The target is the FAD-binding PCMH-type domain of the FAD-dependent monooxygenase sdcF from Emericella nidulans.

Target sequence: AQLPPSCFVLPLSAQDVSVAVQTLTSQPDPCFFAIRSGGHTTSLGASAIEAGVTMDLSGMNTTTYDSSTNTAFIQPGARWGSVYETLLRDNVLVPGGRTASVGVGGYLTGGRNSFHAARVGLACLSIKGYEIVLADGEVAKVDQDSHPNLFRALKGGSNNFGIVTLFDMEAFST

Starting minibinder: MLIFIERKNGRINVAAFYRRGGRPRELFLSMRASDDDSAVEAILKELRKIISNPQVIERIREIIHQLKRLPPEPGSN

Here is the predicted structure of the unmutated complex.
């Protein structure tokens, strides 16, 4: 984190994150990867940071709502203002950040260590699932039934297991 | 789509890897870091042909300008 990044990777889907993760972990020179594809994640480890590569998730910024399961599906690059605006069209909300410009991914994965842990804890209680890209590139569904130890660790604020690409959040009526 | 943006050897390189009609495609664009804003807009014009999300285009613009502000690479010849 001491040098500004000179390489950025903008994946637009979980599959693109998977490709980037696999490419970075297989390359002896991450800077060479920068011309074709690459990645840096907050959760993959120091080698991507030391290479000055940033995986920027801001292009994964969708919010959708499924009324049959009362679930909001929110990508990590979304901002809370955009999330709320989208969900209000369906007369629902989720608990989340107060500041419209704050990113969902950093907010929900940084929870228990944050200065505002109580508010983040309420949002994390509403998470019923994750999609995560693991270090080997596997795209995994994580919930109380699938990968339950990982589910508990992610809800507890640990973010060193991979790159969360989707949050499944229980909505509430407005 | 996977978009890669780097500064190397005084150049800002943008590569987009995407699919069209089920077939893999690549778009590679480059400018000098010292080029003016018209070069940035030319890159974005080409990217808009394959990227419909304006928030992604704006983020790419921000990244290019961030990379333009980096100091020159030492001993890069």
């Amino acid at each position: 984190a001491q040098l500004p990044p000179s390489c950025f990777v903008l994946p637009l889907s979980a599959q693109d994150v998977s490709v980037a993760v696999q490419t970075l972990t297989s390359q002896p020179d991450p800077c060479f990867f920068a011309i074709r594809s690459g990645g840096h994640t907050t959760s993959l480890g120091a080698s991507a940071i030391e290479a000055g590569v940033t995986m920027d998730l801001s292009g994964m910024n969708t919010t959708t709502y499924d009324s049959s399961t009362n679930t909001a599906f929110i990508q990590p690059g979304a901002r809370w203002g955009s999330v709320y605006e989208t969900l209000l069209r369906d007369n629902v909300l989720v608990p989340g950040g107060r500041t419209a410009s704050v990113g969902v991914g950093g907010y929900l994965t940084g929870g228990r260590n944050s200065f505002h842990a109580a508010r983040v804890g309420l949002a994390c209680l509403s998470i019923k699932g994750y999609e995560i890209v693991l270090a080997d590139g596997e795209v995994a569904k994580v919930d109380q039934d699938s990968h339950p130890n990982l589910f508990r660790a992610l809800k507890g604020g640990s973010n060193n297991f991979g790159i969360v690409t989707l949050f499944d959040m229980e909505a509430f009526s407005t | 789509m996977l978009i890669f943006i780097e500064r190397k050897n005084g150049r800002i390189n943008v590569a987009a890897f995407y699919r069209r009609g089920g077939r893999p495609r690549e778009l590679f664009l480059s400018m000098r870091a010292s080029d003016d804003d018209s070069a940035v807009e030319a890159i974005l014009k080409e990217l808009r042909k394959i990227i419909s999300n304006p928030q992604v285009i704006e983020r790419i613009r921000e990244i290019i300008h961030q990379l333009k502000r980096l100091p020159p690479e030492p001993g890069s010849n």

All structures and binding outcomes here are computed predictions, not measurements.

What happens with proline in place of both Glu6 and Ala15, binder strand residues that respectively rest against target Cys7 and graze target Ile35?

The pair is predicted to destabilize the complex greatly, so the starting design stays. Pro6 still meets Cys7, while Pro15 has no lasting contact. Proline lacks a backbone NH and probably distorts the binder's strands.

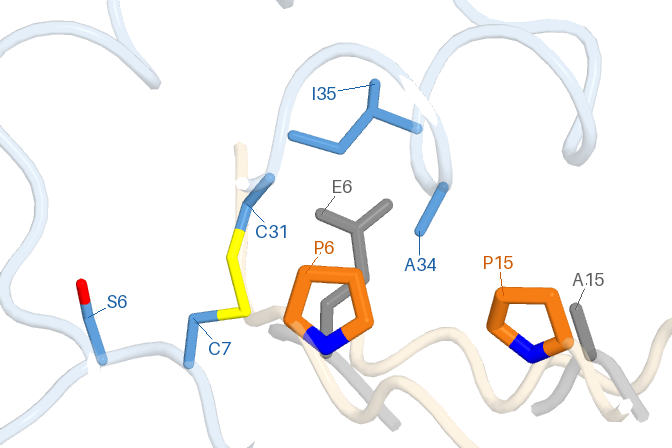
Proline in place of binder Glu6 and Ala15 near target Cys7 and Ile35, with old side chains gray, new ones orange and target residues blue. The close-ups each come from a single predicted structure, whose polar contacts are dashed; the text goes by what most predictions agree on, which may be fewer bonds.

How about methionine in place of Glu6, beside target Cys7, with lysine in place of Val56, a helix residue lying against target Leu12?

This is a much poorer predicted binder and is dropped. It cannot be placed reliably on the target, so its contacts are unknown. Putting a charge against hydrophobic Leu12 is one plausible cost.

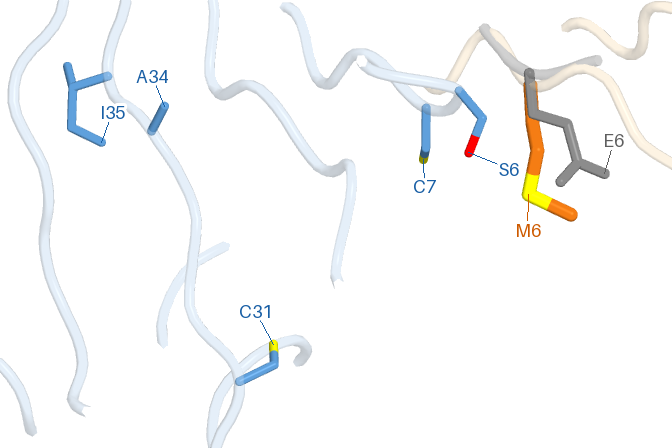
Methionine in place of binder Glu6, near target Cys7, Cys31 and Ile35.

In the binder's first strand, Leu2 nestles among target Val9, Pro11, Asp16 and Ala20, and Arg7 pairs its backbone with target Ser6. What follows from serine in place of Leu2 and glutamine in place of Arg7?

The variant underperforms the starting design in silico. Gln7 keeps the backbone hydrogen bond, but Ser2 reaches only Asp16. Lost hydrophobic packing likely outweighs gains elsewhere, including binder Ile3 against target Leu10 and Leu12.

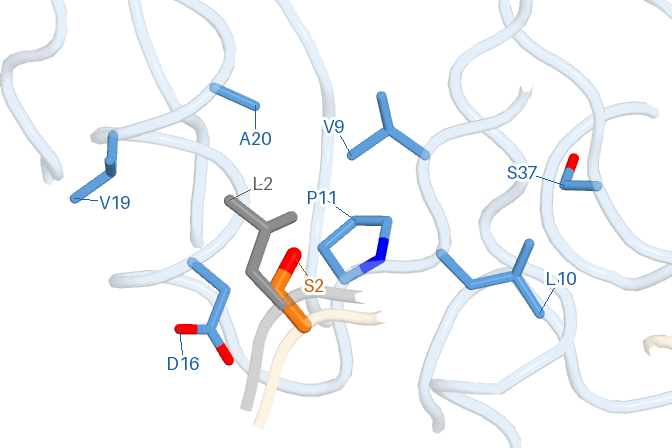
Serine in place of binder Leu2, near target Val9, Pro11, Asp16 and Ala20.

What about glutamate in place of Arg19, a strand residue without lasting target contact, and aspartate in place of Asn53, a loop residue that brushes target Asn61?

This step is expected to help, and both substitutions enter the best design so far. Asp53 hydrogen-bonds to Asn61, whose amide is a natural donor for a carboxylate, while Glu19 stays unengaged. That bond may explain the gain, though the binder's more negative charge could also contribute.

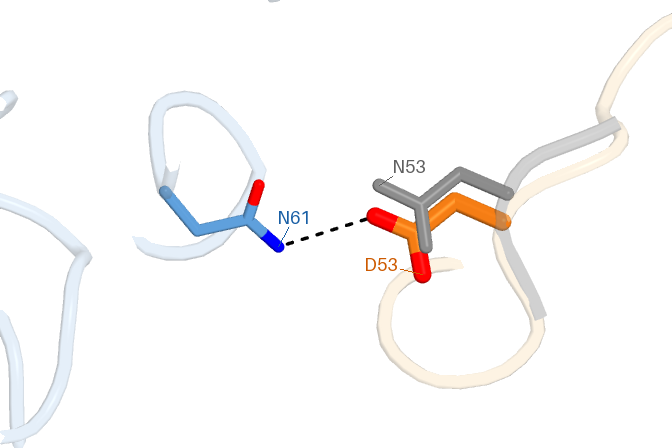
Aspartate in place of binder Asn53, beside target Asn61.

Binder Met1 leans on target Leu12, and its backbone hydrogen-bonds to Leu12 and Asp16; binder Phe4, in the first strand, touches target Val9. How do alanine in place of Met1 and valine in place of Phe4 fare?

They give a better predicted binder and are carried forward. Ala1 keeps the hydrogen bonds without the packing, and Val4 only skims target Cys7 and Phe8. Binder Ile60 takes over from Ile63 against target Leu10, and binder Leu2 loses Val9. These contacts do not readily explain the gain, although valine generally suits strands.

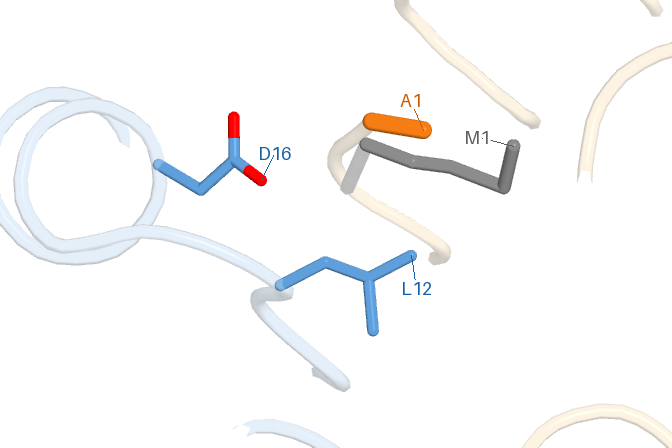
Alanine in place of binder Met1, near target Leu12 and Asp16.

What comes of glutamate in place of Arg7, the backbone partner of target Ser6, with lysine in place of Leu67, a helix residue covering target Ser6 and Phe8?

This step is expected to hurt badly and is discarded. Lys67 hydrogen-bonds to Ser6 and still touches Phe8, but Glu7 loses its backbone bond and merely grazes target Pro5. Frayed strand pairing or a charge beside the aromatic ring could be responsible.

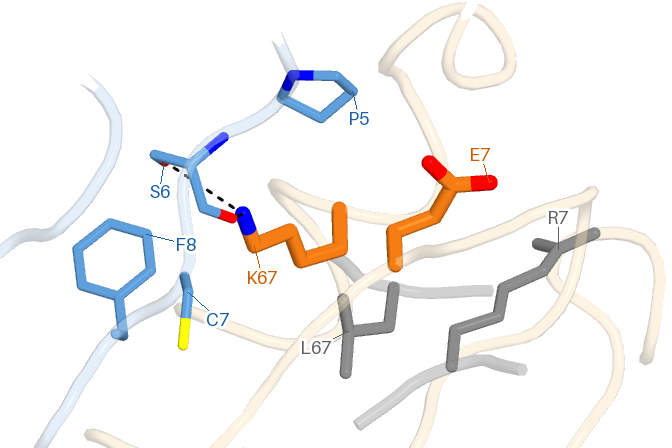
Lysine in place of binder Leu67 and glutamate in place of Arg7, near target Pro5, Ser6 and Phe8.

Binder Leu2 now touches target Pro11, Asp16, Val19 and Ala20, while binder Arg59, on the helix, forms a salt bridge with target Asp56 near target Arg36. What is the effect of phenylalanine in place of Leu2 and aspartate in place of Arg59?

In silico, the variant greatly underperforms the best design so far. Phe2 trades Val19 and Ala20 for target Val9. Asp59 hydrogen-bonds to target Ser58, but the salt bridge disappears, as does the bond from binder Gln55 to target Asn61. Repulsion from Asp56 and an ill-fitting ring may both contribute.

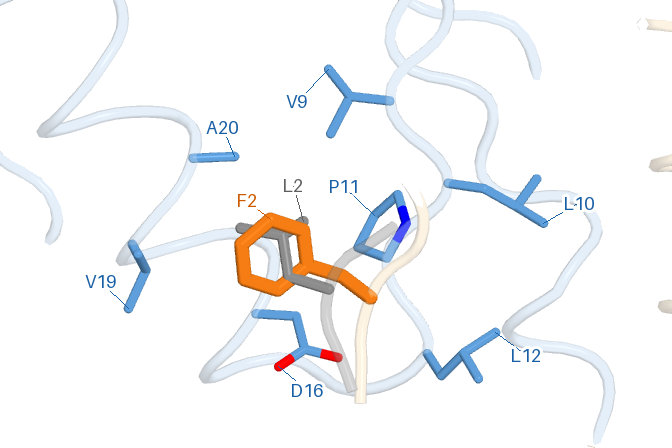
Phenylalanine in place of binder Leu2, near target Val9, Pro11, Asp16 and Val19.

What about glutamine in place of Ala1, whose backbone bonds to target Leu12 and Asp16, and tyrosine in place of Arg7, paired with target Ser6?

The result is a far poorer predicted binder, and neither is kept. The backbone bonds survive and Gln1 adds packing against Leu12, but the binder shifts and its Glu6 leaves target Cys7. The altered seating may be the cost.

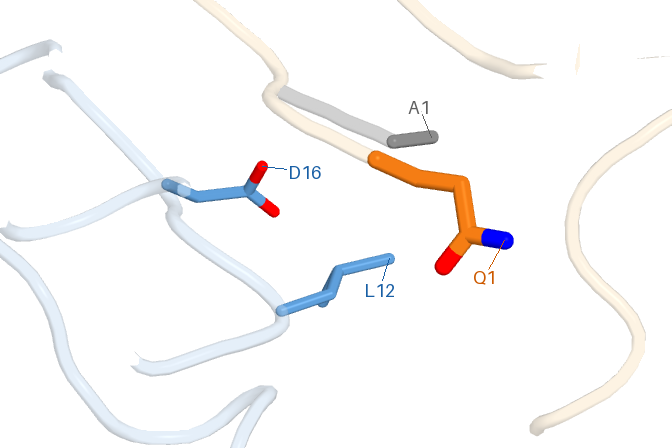
Glutamine in place of binder Ala1, near target Leu12 and Asp16.

Binder Leu67 covers target Ser6 and Phe8, and Leu70, in the following loop, also meets Ser6. What do histidine in place of Leu67 and valine in place of Leu70 do?

They are predicted to destabilize the complex and are set aside. His67 retains only Phe8, and Val70 makes no persistent contact. The leucines probably cover this stretch better than a polar ring and a shorter branch can.

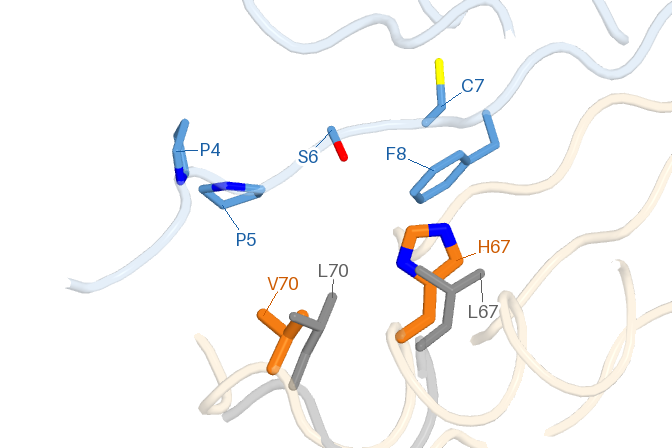
Histidine in place of binder Leu67 and valine in place of Leu70, near target Pro4, Ser6 and Phe8.

How does the design respond to asparagine in place of Ile5, whose backbone pairs with target Phe8, and phenylalanine in place of Val56, against target Leu12?

It underperforms severely in silico, so both are rejected. No dependable binding arrangement emerges, leaving the cause uncertain. Asparagine may weaken the strand, or phenylalanine may crowd Leu12.

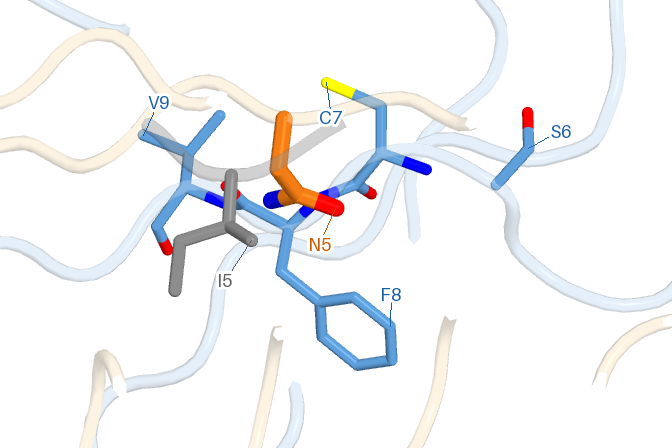
Asparagine in place of binder Ile5, overlaid on the earlier design's pose near target Cys7, Phe8 and Val9.

What happens with glycine in place of Ala1, bonded to target Leu12 and Asp16, and threonine in place of Arg7, bonded to target Ser6?

Together they are expected to hurt and are not retained. Gly1 keeps the Leu12 bond, while the backbone of binder Leu2 takes up Asp16. Thr7 keeps its bond and also rests against Ser6. The contacts offer little explanation; glycine's flexibility might loosen the chain end.

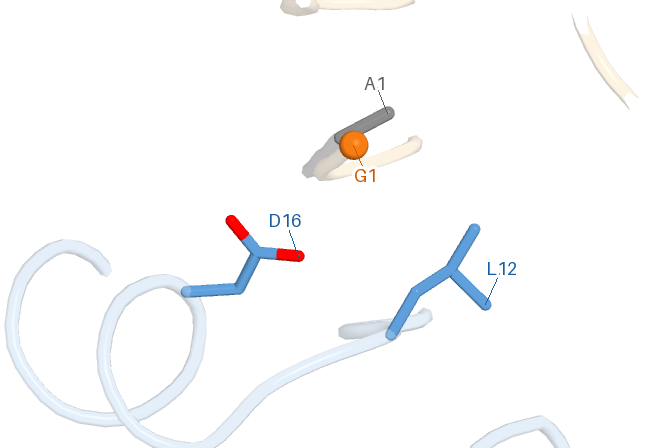
Glycine in place of binder Ala1, near target Leu12 and Asp16.

What about alanine in place of Leu2, amid target Pro11, Asp16, Val19 and Ala20, with arginine in place of Asp53, which now only brushes target Asn61?

This is a much poorer predicted binder than the best design so far. Arg53 hydrogen-bonds to Asn61 and the backbone of target Gly59, but Ala2 touches only Asp16, and binder Ala1 loses its bond to that residue. Like serine, alanine seems too small to cover the hydrophobic patch.

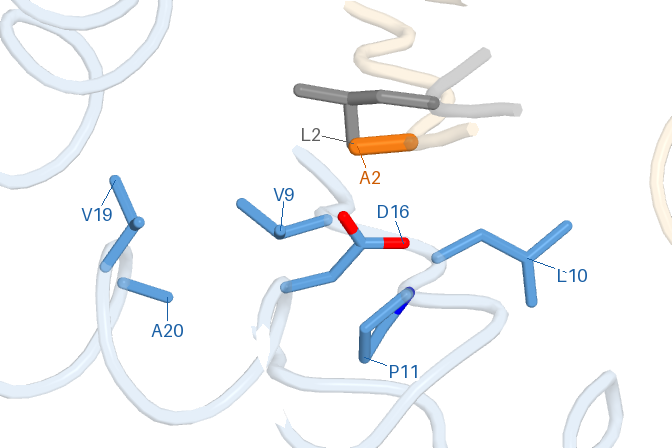
Alanine in place of binder Leu2, near target Pro11, Asp16, Val19 and Ala20.

How does arginine in place of Leu2, on that same patch, combine with histidine in place of Arg59, the salt-bridge partner of target Asp56?

The combination is predicted to destabilize the complex strongly and is dropped. Arg2 touches target Val9 and Asp16 but loses the rest of the patch. His59 packs against and hydrogen-bonds to target Asp56 and Ser58, without a salt bridge. Mostly neutral histidine likely attracts Asp56 less, and charged arginine probably suits the patch poorly.

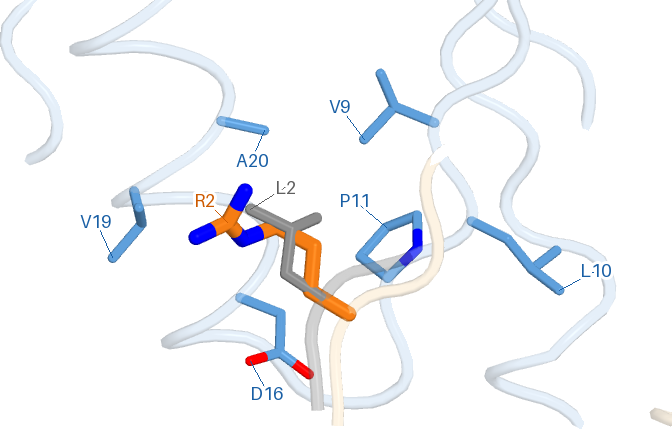
Arginine in place of binder Leu2, near target Val9, Pro11 and Asp16.

Binder helix residues Ile63 and Gln66 both lie against target Phe8. What follows from lysine in place of Ile63 and methionine in place of Gln66?

The variant underperforms in silico and is not kept. Both still touch Phe8, Lys63 adds a salt bridge to target Asp56, and binder Val4 and Glu6 gain packing. These gains do not explain the outcome; partly burying lysine may cost more than the bridge returns.

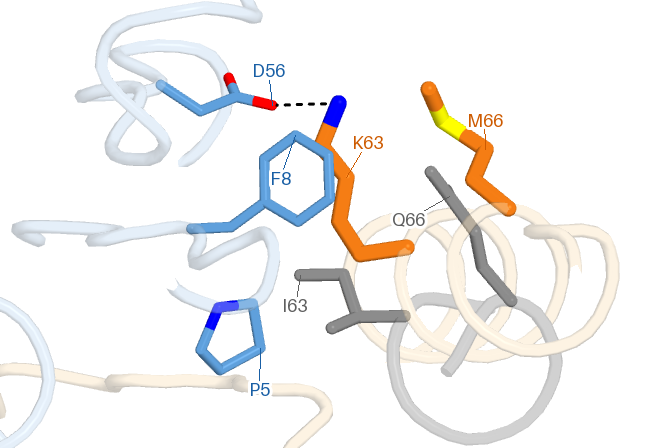
Lysine in place of binder Ile63 and methionine in place of Gln66, near target Phe8 and Asp56.

What comes of methionine in place of Ala1, backbone-bonded to target Leu12 and Asp16, with tyrosine in place of Phe28, a strand residue currently without lasting target contact?

This step is predicted to stabilize the complex, and both are kept. Met1 preserves the bonds and restores hydrophobic packing against Leu12, while Tyr28 stays unengaged. That packing may help, but an earlier step improved while removing it, so methionine cannot take sole credit.

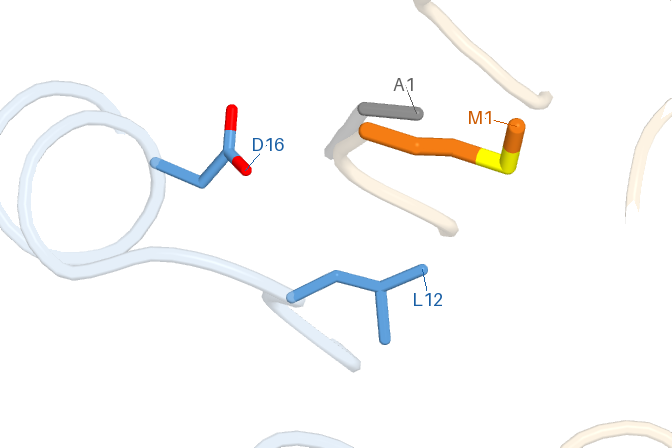
Methionine in place of binder Ala1, near target Leu12 and Asp16.

Which design is best overall?

It carries valine in place of Phe4, glutamate in place of Arg19, tyrosine in place of Phe28 and aspartate in place of Asn53, with Met1 restored. It is a far better predicted binder than the start, with a confidently modelled interface.

Final sequence: MLIVIERKNGRINVAAFYERGGRPRELYLSMRASDDDSAVEAILKELRKIISDPQVIERIREIIHQLKRLPPEPGSN

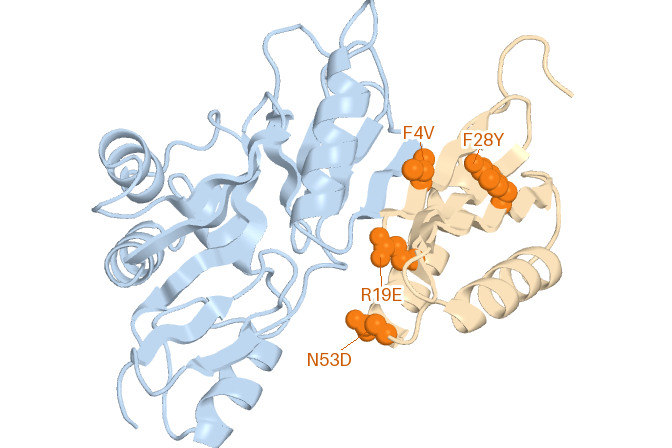
The final complex, with the target pale blue, the binder pale orange and side chains that differ from the start as orange spheres.

What does this target want from a binder?

The predictions favor an extended segment whose backbone, at binder positions 1, 3, 5 and 7, pairs with target Leu12, Leu10, Phe8 and Ser6. Along it they favor leucine at 2 for the patch around target Pro11, valine at 4, arginine at 7 and, tentatively, methionine at 1.

On the binder's helix and adjoining loops, they favor aliphatic side chains: Val56 against target Leu12, Ile60 against Leu10, Ile63 and Leu67 against Phe8, and Leu70 against Pro4 and Ser6. Polar partners complete the site, with binder Arg59 bridging to target Asp56, and binder Asp53 and Gln55 hydrogen-bonding to target Asn61.

They disfavor proline in the binder's strands, small, aromatic or charged replacements for Leu2, loss of the positive charge at 59, and polar or charged residues at 5, 56, 63 or 67. Because substitutions always come in pairs here, each single-position preference remains an inference.